The target was a pyridoxamine 5'-phosphate oxidase N-terminal domain-containing protein from Actinomycetota.

Target sequence: MAETIIPESHHDLVTSSTVALSTLNDDGTIQTTAVWVLLDDDGVLRTSLAKGRVKYNNLVARPTATLFAIAPDDPFHTLEVRANVDIVDDDPERTFMSRLIATYGRTLESMASQAAEDRVVVSLNPIRVRHT

Starting minibinder sequence: NEDEIVLEDANGKKFTKKQVKAIIKFARKRLKEAGIEVSDDFISVFMAVAMGAKVSKEVLKEYIKKHKDDPDLVHFFKNVLAEAKLGRTFAPPN

Folding the sequences together gives this model.
């Protein structure tokens, strides 16, 4: 049975690291970008995305993604999460974005241009987890 | 290129050039196993960002020119460069 739980030993990789997020283009090729993610208070893995991004359009059309993370102090300590995606179309008051970026020491003021963009909240529901 | 990237462990000890090459090779293998095809230049900068290391502004400018036909890579490298100019931790524009 495929592992669908992010082990506790790897939670830091989804709360304190810049991660690679891969989405599927229309032609079946993969777009990979760097993002921040948050393992939120309810145990759900989330991120904030602007609507004007290719990755957003990819997730609307094909709601699957792969997340890859690597430990800042041990590059052989890695996490891969394949996920189905749910999108909430808005982030009122940027409440989620504020919570996300606070874990990385940033404020809405320091990221005002991104906060002003039309944004969604993305939940990543793991369907396969691999780690080293 | 790997010679321009300085990576450090949790204790602040620098990885050697040989170790950096091995780290990038391992990351590429893991990404390929996940079905993710990315350039070594993406991997080296992504690794530096993930590990909290500094990336040379000159290397980033070189990579922007090298990859001018890949707008996603250019976007990533430009954002890393912009945050480096501000003395801030990289903040992905998501």
């Amino acid at each position: 049975m495929a592992e669908t739980i992010i082990p506790e030993s790897h939670h830091d990789l989804v709360t304190s690291s810049t991660v690679a997020l891969s989405t599927l283009n229309d032609d079946g090729t993969i777009q990979t970008t760097a993002v921040w993610v948050l393992l939120d208070d309810d145990g759900v893995l989330r991120t904030s995305l602007a609507k004007g991004r290719v990755k957003y359009n990819n997730l609307v059309a094909r709601p699957t993604a792969t997340l890859f993370a690597i430990a800042p102090d041990d590059p052989f300590h890695t996490l891969e999460v394949r996920a189905n995606v749910d999108i909430v179309d808005d982030d009122p008051e940027r409440t989620f974005m504020s919570r996300l970026i606070a874990t990385y020491g940033r404020t809405l003021e320091s990221m005002a241009s991104q906060a002003a963009e039309d944004r969604v909240v993305v939940s990543l529901n793991p369907i396969r987890v691999r780690h080293t | 290129n790997e010679d321009e990237i300085v990576l450090e462990d949790a204790n602040g000890k620098k990885f050697t050039k040989k170790q950096v090459k091995a780290i990038i090779k391992f990351a590429r293998k893991r990404l390929k196993e996940a079905g993710i095809e990315v350039s070594d230049d993406f991997i080296s900068v992504f690794m530096a960002v993930a590990m909290g290391a500094k990336v040379s502004k000159e290397v980033l400018k070189e990579y922007i020119k090298k990859h001018k036909d890949d707008p996603d890579l250019v976007h990533f490298f430009k954002n890393v460069l912009a945050e480096a100019k501000l003395g801030r931790t990289f903040a992905p524009p998501n």

All structures and binding outcomes here were computed predictions, and none was measured in an experiment.

## Design 1: position 88

Honestly, the binder's Arg88 to Tyr mutant looked like a wash in the prediction. This loop arginine had rested against target Arg106, putting like charges together. Tyrosine kept the packing without the charge, but removing that apparent repulsion brought no clear benefit, and the starting design stayed in place.

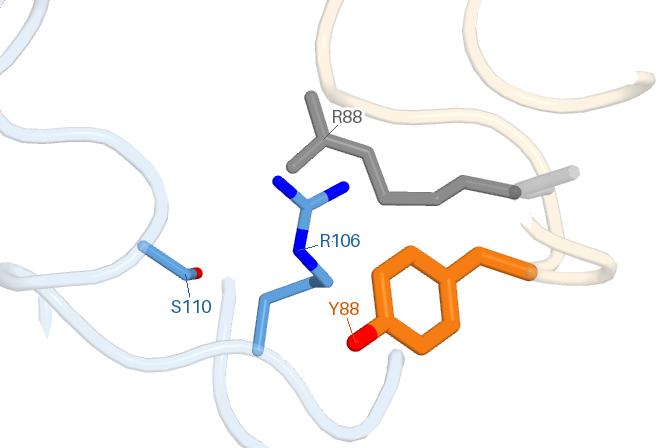
Arg88 to Tyr near target Arg106 and Ser110, with the old side chain gray, the new one orange and the target's residues blue. Each close-up shows one of several predicted models, with close polar atoms joined by dashes; the discussion ignores those that don't recur across predictions.

## Design 2: positions 30 and 35

Given Arg30 to Thr and Gly35 to Leu, the model expected weaker binding. Arg30, in the binder's first helix, had lain against target Phe68 and Thr132 and hydrogen-bonded to Thr78, while loop residue Gly35 just grazed target Ile30. The variant could not be placed reliably on the target, and neither substitution could be blamed alone. Both were dropped.

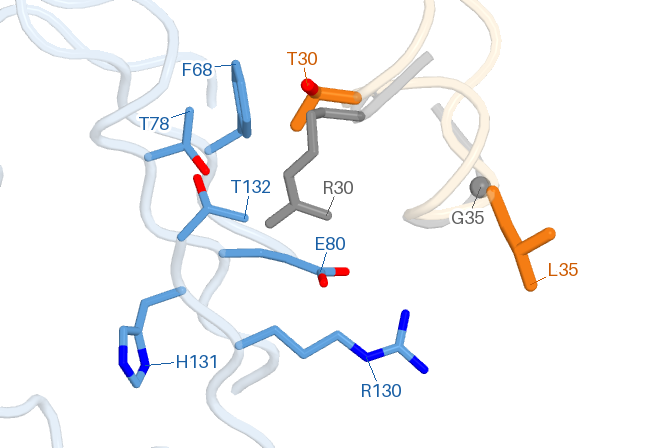
Arg30 to Thr and Gly35 to Leu, with target residues including Phe68, Thr78 and Thr132.

## Design 3: position 72

So here was the deal with the Asp72 to Glu variant: it was predicted to bind better. In the binder's fourth helix, aspartate had touched target Gln31 and hydrogen-bonded to it. Glutamate gave up that bond but still touched Gln31, and it reached target Val54, packing there and bonding to its backbone. The extra carbon probably supplied useful reach, and this became the best design so far.

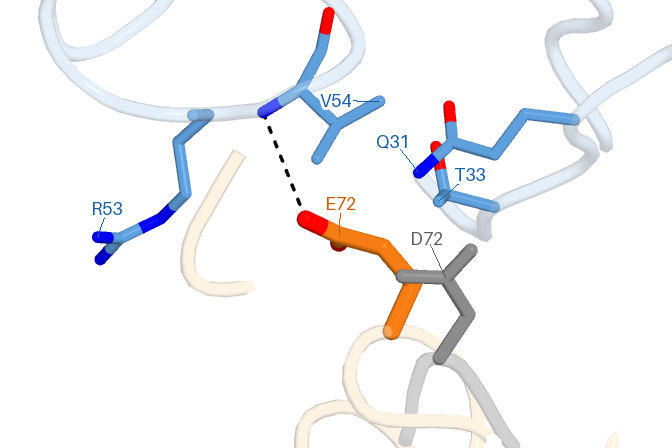
Asp72 to Glu, with target Gln31, Thr33, Arg53 and Val54.

## Design 4: position 94

When introduced into this binder, Asn94 to Glu impaired predicted binding. The asparagine, last in the chain, had nestled against target Val35, Ser48 and Leu49, with hydrogen bonds to Thr47 and the backbones of Trp36, Ser48 and Ala50. Glutamate kept the Ala50 bond but shifted toward target Arg53, Lys55 and Arg119. Its salt bridge to Lys55 apparently did not repay the loss, so Asn94 stayed.

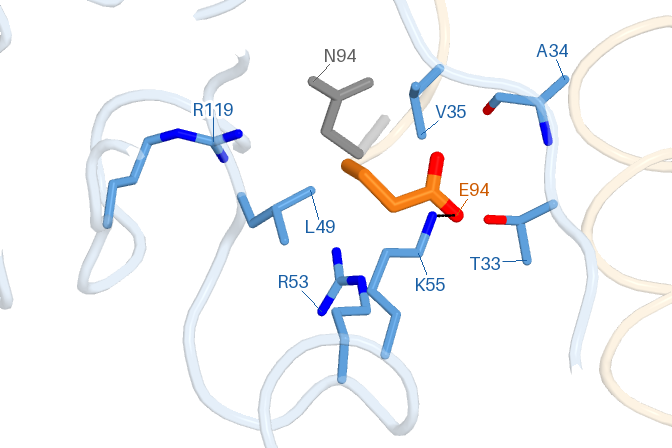
Asn94 to Glu, with target residues including Val35, Leu49, Arg53, Lys55 and Arg119.

## Design 5: position 94

The modeled complex suggested that Asn94 to Leu loosened binding relative to the best design so far. Leucine settled against target Met97, Met111 and Gln114, away from the asparagine's partners. Its side chain could make no hydrogen bonds, and the new packing seemed a poor exchange. It was not kept.

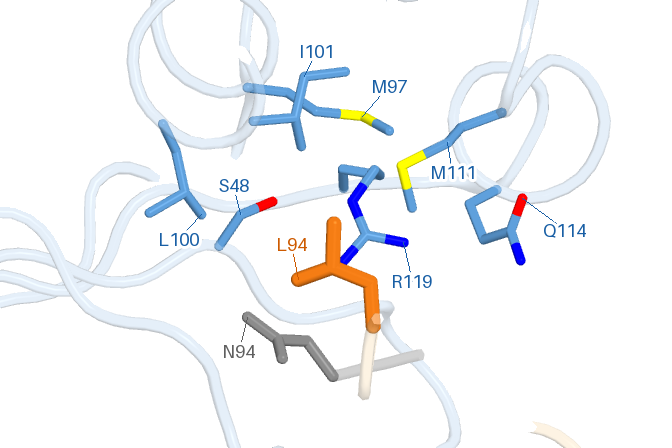
Asn94 to Leu, with target residues including Ser48, Met97, Met111 and Gln114.

## Design 6: position 38

The Val38 to Leu mutant honestly looked no different in predicted binding. Either side chain in this binder loop leaned on target Thr32, so the larger one seemed to do the same job. A few contacts came and went elsewhere, and valine remained.

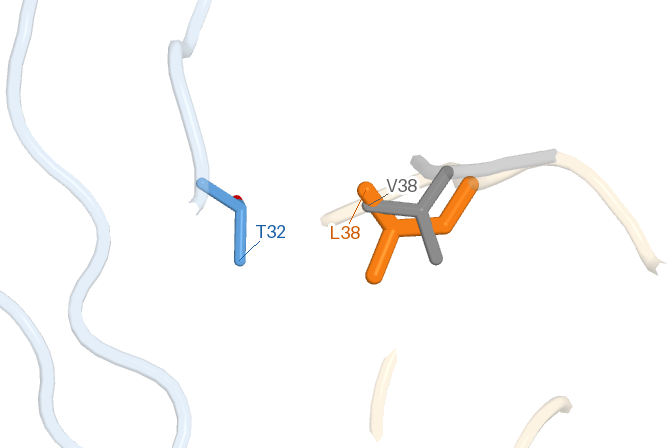
Val38 to Leu beside target Thr32.

## Design 7: positions 30 and 88

With Arg30 to Asp and Arg88 to Thr, the model expected greatly diminished binding, and it found no dependable arrangement for the complex. A short, acidic aspartate would struggle to replace the binder arginine's contacts with target Phe68, Thr78 and Thr132. That was a plausible cause, but the simultaneous change beside target Arg106 might also have mattered. The pair was discarded.

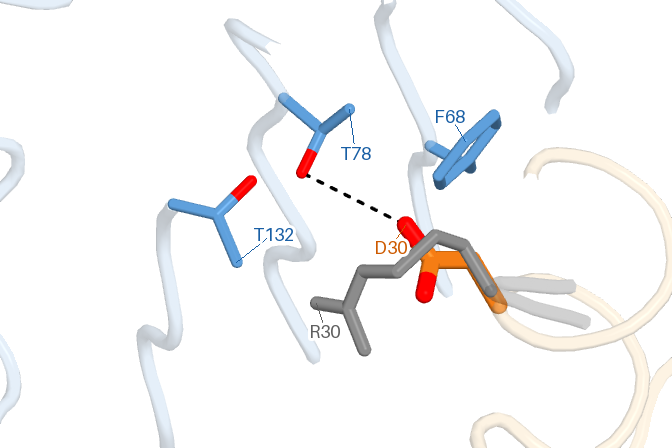
Arg30 to Asp, with target Phe68, Thr78 and Thr132.

## Design 8: position 9

Here was the story with Asp9 to Ser: predicted binding improved. Aspartate, in the binder's first strand, had made no lasting contact, whereas serine hydrogen-bonded to target Asp73. Binder Asn11 also bonded to that aspartate, and binder Lys13 to its backbone. Trading a negative charge for a small hydrogen-bond donor probably let this region approach the acidic target loop. Ser9 joined Glu72 in the best design so far.

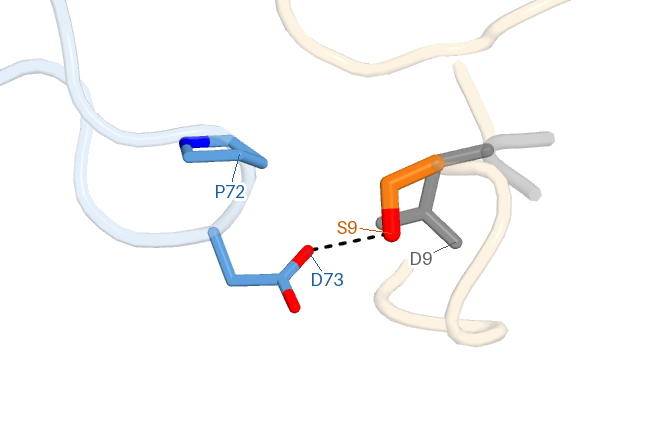
Asp9 to Ser, with target Pro72 and Asp73.

## Design 9: position 42

Once placed in the binder, Phe42 to Leu severely impaired predicted binding. Both residues, in the second helix, touched target Thr32, but leucine may have covered that surface less well than the broad ring. Binder Val38 also lost Thr32, and binder Glu83 lost its salt bridge to target Arg106, hinting at a wider shift. Phenylalanine stayed.

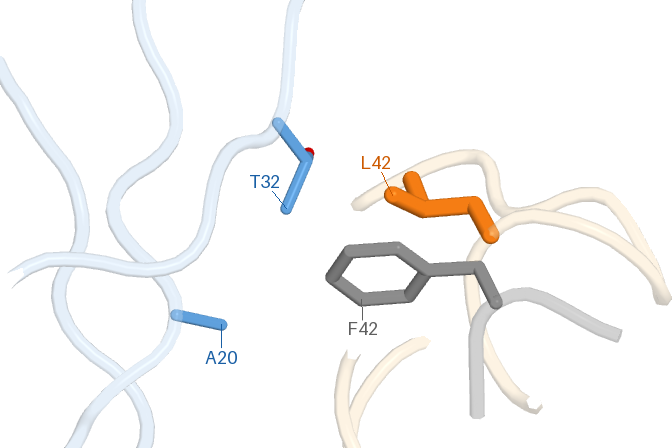
Phe42 to Leu, with target Ala20 and Thr32.

## Design 10: position 49

The modeled complex indicated that Val49 to Arg greatly loosened binding compared with the best design so far. Valine, also in the second helix, had sat against target Thr18, while arginine found no stable partner. Binder Phe15 and Met51 lost their hold on target Pro75 too. The site seemed to suit a compact, nonpolar side chain, and valine was retained.

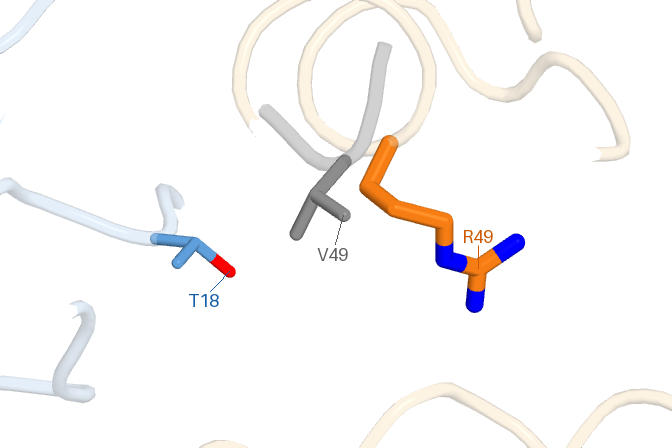
Val49 to Arg beside target Thr18.

## Design 11: position 35

Honestly, the Gly35 to Tyr mutant looked like a big step backward in the prediction. Glycine had only brushed target Ile30, and tyrosine only brushed target Ile30 and Arg82, so the contacts did not explain the drop. Perhaps this binder loop needed a backbone shape that glycine adopts more easily than other residues. Gly35 stayed.

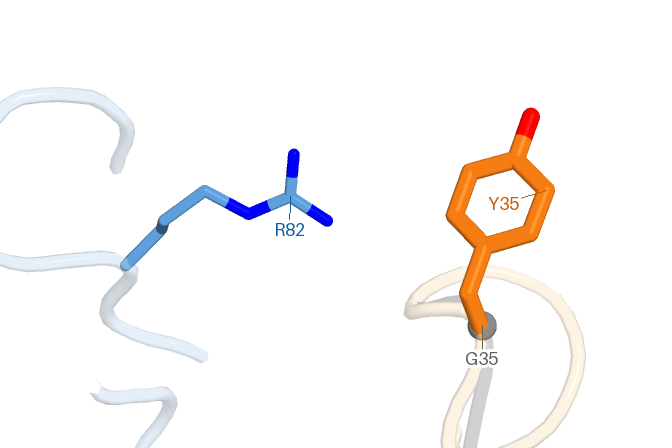
Gly35 to Tyr near target Arg82.

## Design 12: position 26

Given Phe26 to Asp, the model expected much weaker binding. The ring, on the binder's first helix, had packed against target Phe76 and Thr132. Aspartate reached only Phe76, and binder Phe15 and Met51 came away from target Pro75. Putting a charge into this nonpolar patch was probably costly, and the substitution was dropped.

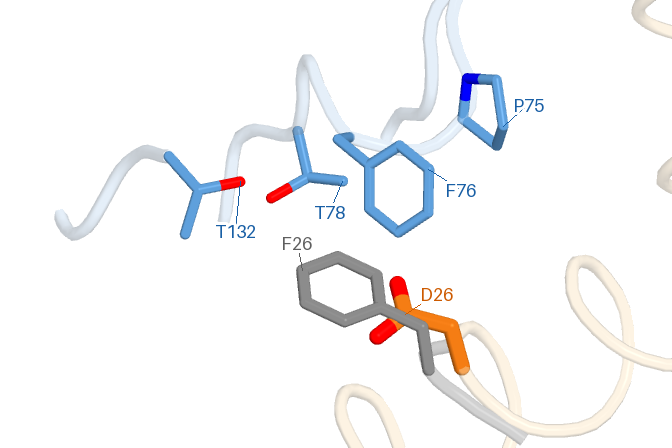
Phe26 to Asp, with target Pro75, Phe76, Thr78 and Thr132.

## Design 13: positions 26 and 92

So here was the deal with Phe26 to Ser plus Pro92 to Ile: the variant was predicted to bind worse. Serine exchanged the ring's contacts for packing and a backbone hydrogen bond at target Pro75, while binder Ser9 and Asn11 lost their bonds to target Asp73. In the binder's tail, isoleucine kept proline's contacts with target Ala34, Val35 and Trp36 and added Thr18. Losing the ring was a likely cost, though neither substitution was tested alone. Neither was kept.

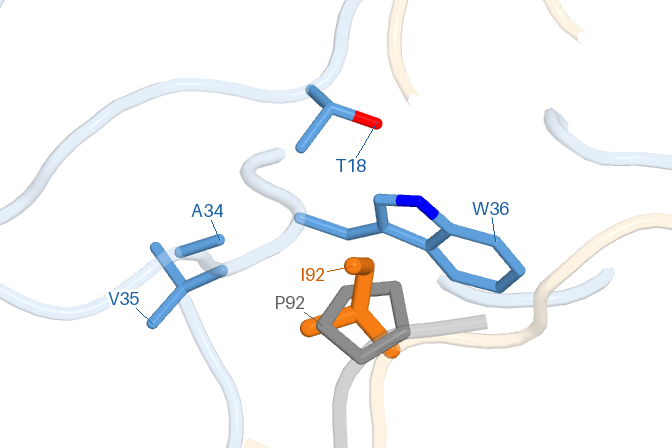
Pro92 to Ile, with target Thr18, Ala34, Val35 and Trp36.

## Design 14: position 27

When introduced into the binder, Ala27 to Ile greatly improved predicted binding. Alanine, in the first helix, had scarcely reached target Phe68. Isoleucine packed against both Phe68 and Ile70, probably filling spare room above this hydrophobic target strand. Ile27 was carried forward with Ser9 and Glu72.

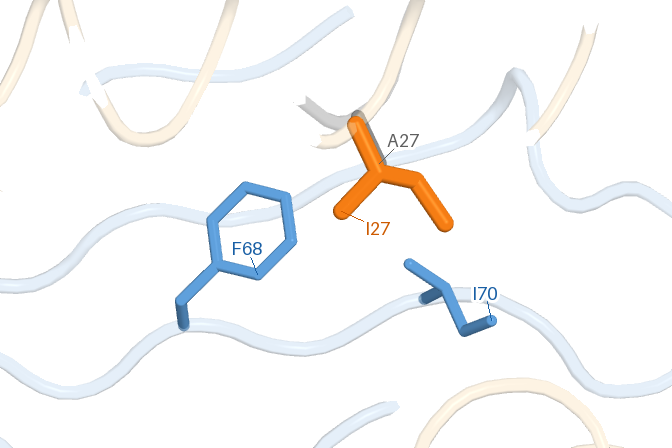
Ala27 to Ile, with target Phe68 and Ile70.

## Design 15: positions 90 and 94

The modeled complex suggested that Phe90 to Asn together with Asn94 to Glu tightened binding relative to the best design so far. In the binder's tail, Phe90 had rested on target Thr18 and Ala34, whereas Asn90 hydrogen-bonded to target Arg106 and the backbone of Tyr104. Glu94 left the site around target Ser48 for a salt bridge with Lys55, and its backbone bonded to target Gln114.

Asn94 to Glu alone had hurt an earlier design, so its effect may have depended on a rearranged tail. But Asn90 was never tested alone and the binder had since changed elsewhere, so the credit could not be divided. Both were carried forward.

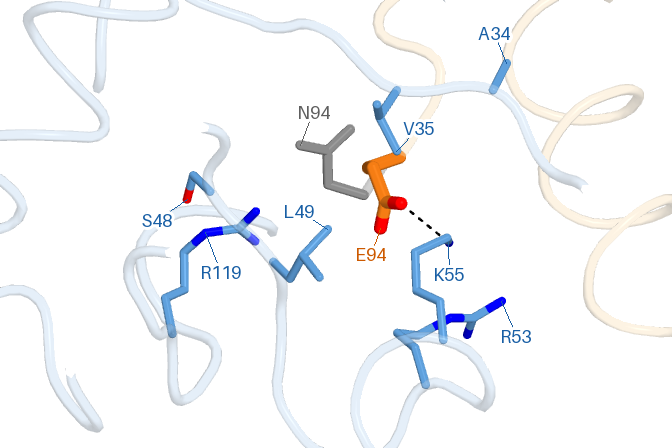
Asn94 to Glu, with target residues including Val35, Ser48, Leu49 and Lys55.

## Design 16: position 9

Frankly, the Ser9 to Thr mutant looked like a wash in the model. Serine had hydrogen-bonded to target Asp73, while threonine merely skimmed target Pro72. That bond thus seemed dispensable, suggesting that serine's earlier benefit came more from removing the binder's aspartate. Serine stayed.

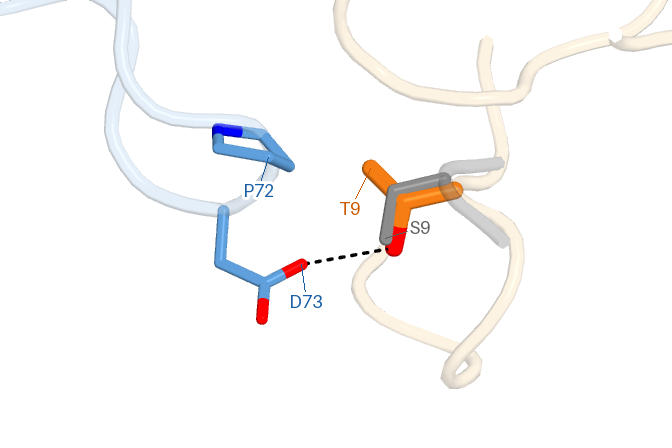
Ser9 to Thr, with target Pro72 and Asp73.

## The resulting binder

The best design overall was design 15, which carried Asp9 to Ser, Ala27 to Ile, Asp72 to Glu, Phe90 to Asn and Asn94 to Glu. Its interface was modeled with confidence, and it was predicted to bind far better than the start.

Final sequence: NEDEIVLESANGKKFTKKQVKAIIKFIRKRLKEAGIEVSDDFISVFMAVAMGAKVSKEVLKEYIKKHKDDPELVHFFKNVLAEAKLGRTNAPPE

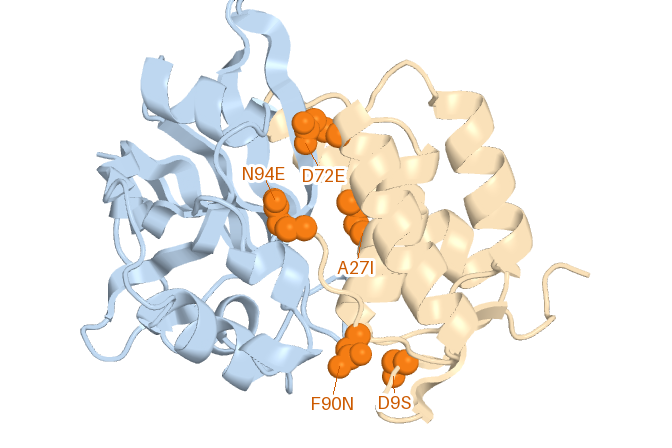
The whole final complex, with the target pale blue, the binder pale orange and the side chains that differ from the start as orange spheres.

So what did this target want? The predictions favored a well-filled hydrophobic face on the binder's first two helices: aromatic Phe26 against target Phe76, bulky Ile27 against target Phe68 and Ile70, aromatic Phe42 over target Thr32, and compact Val49 against target Thr18.

Around that face, they favored a small, neutral residue at binder position 9 near target Asp73, and a long acidic one at 72, which in the final model formed salt bridges with target Arg53 and Lys55. In the tail, they favored Asn90 and Glu94 as a pair, facing target Arg106 and Lys55.

The predictions argued against aspartate at binder positions 9 and 26, arginine at 49, leucine at 42 or 94, and bulk in place of Gly35. More tentatively, they favored keeping the long side chain of Arg30, since both designs that replaced it, each with another substitution, lost a reliable fit to the target.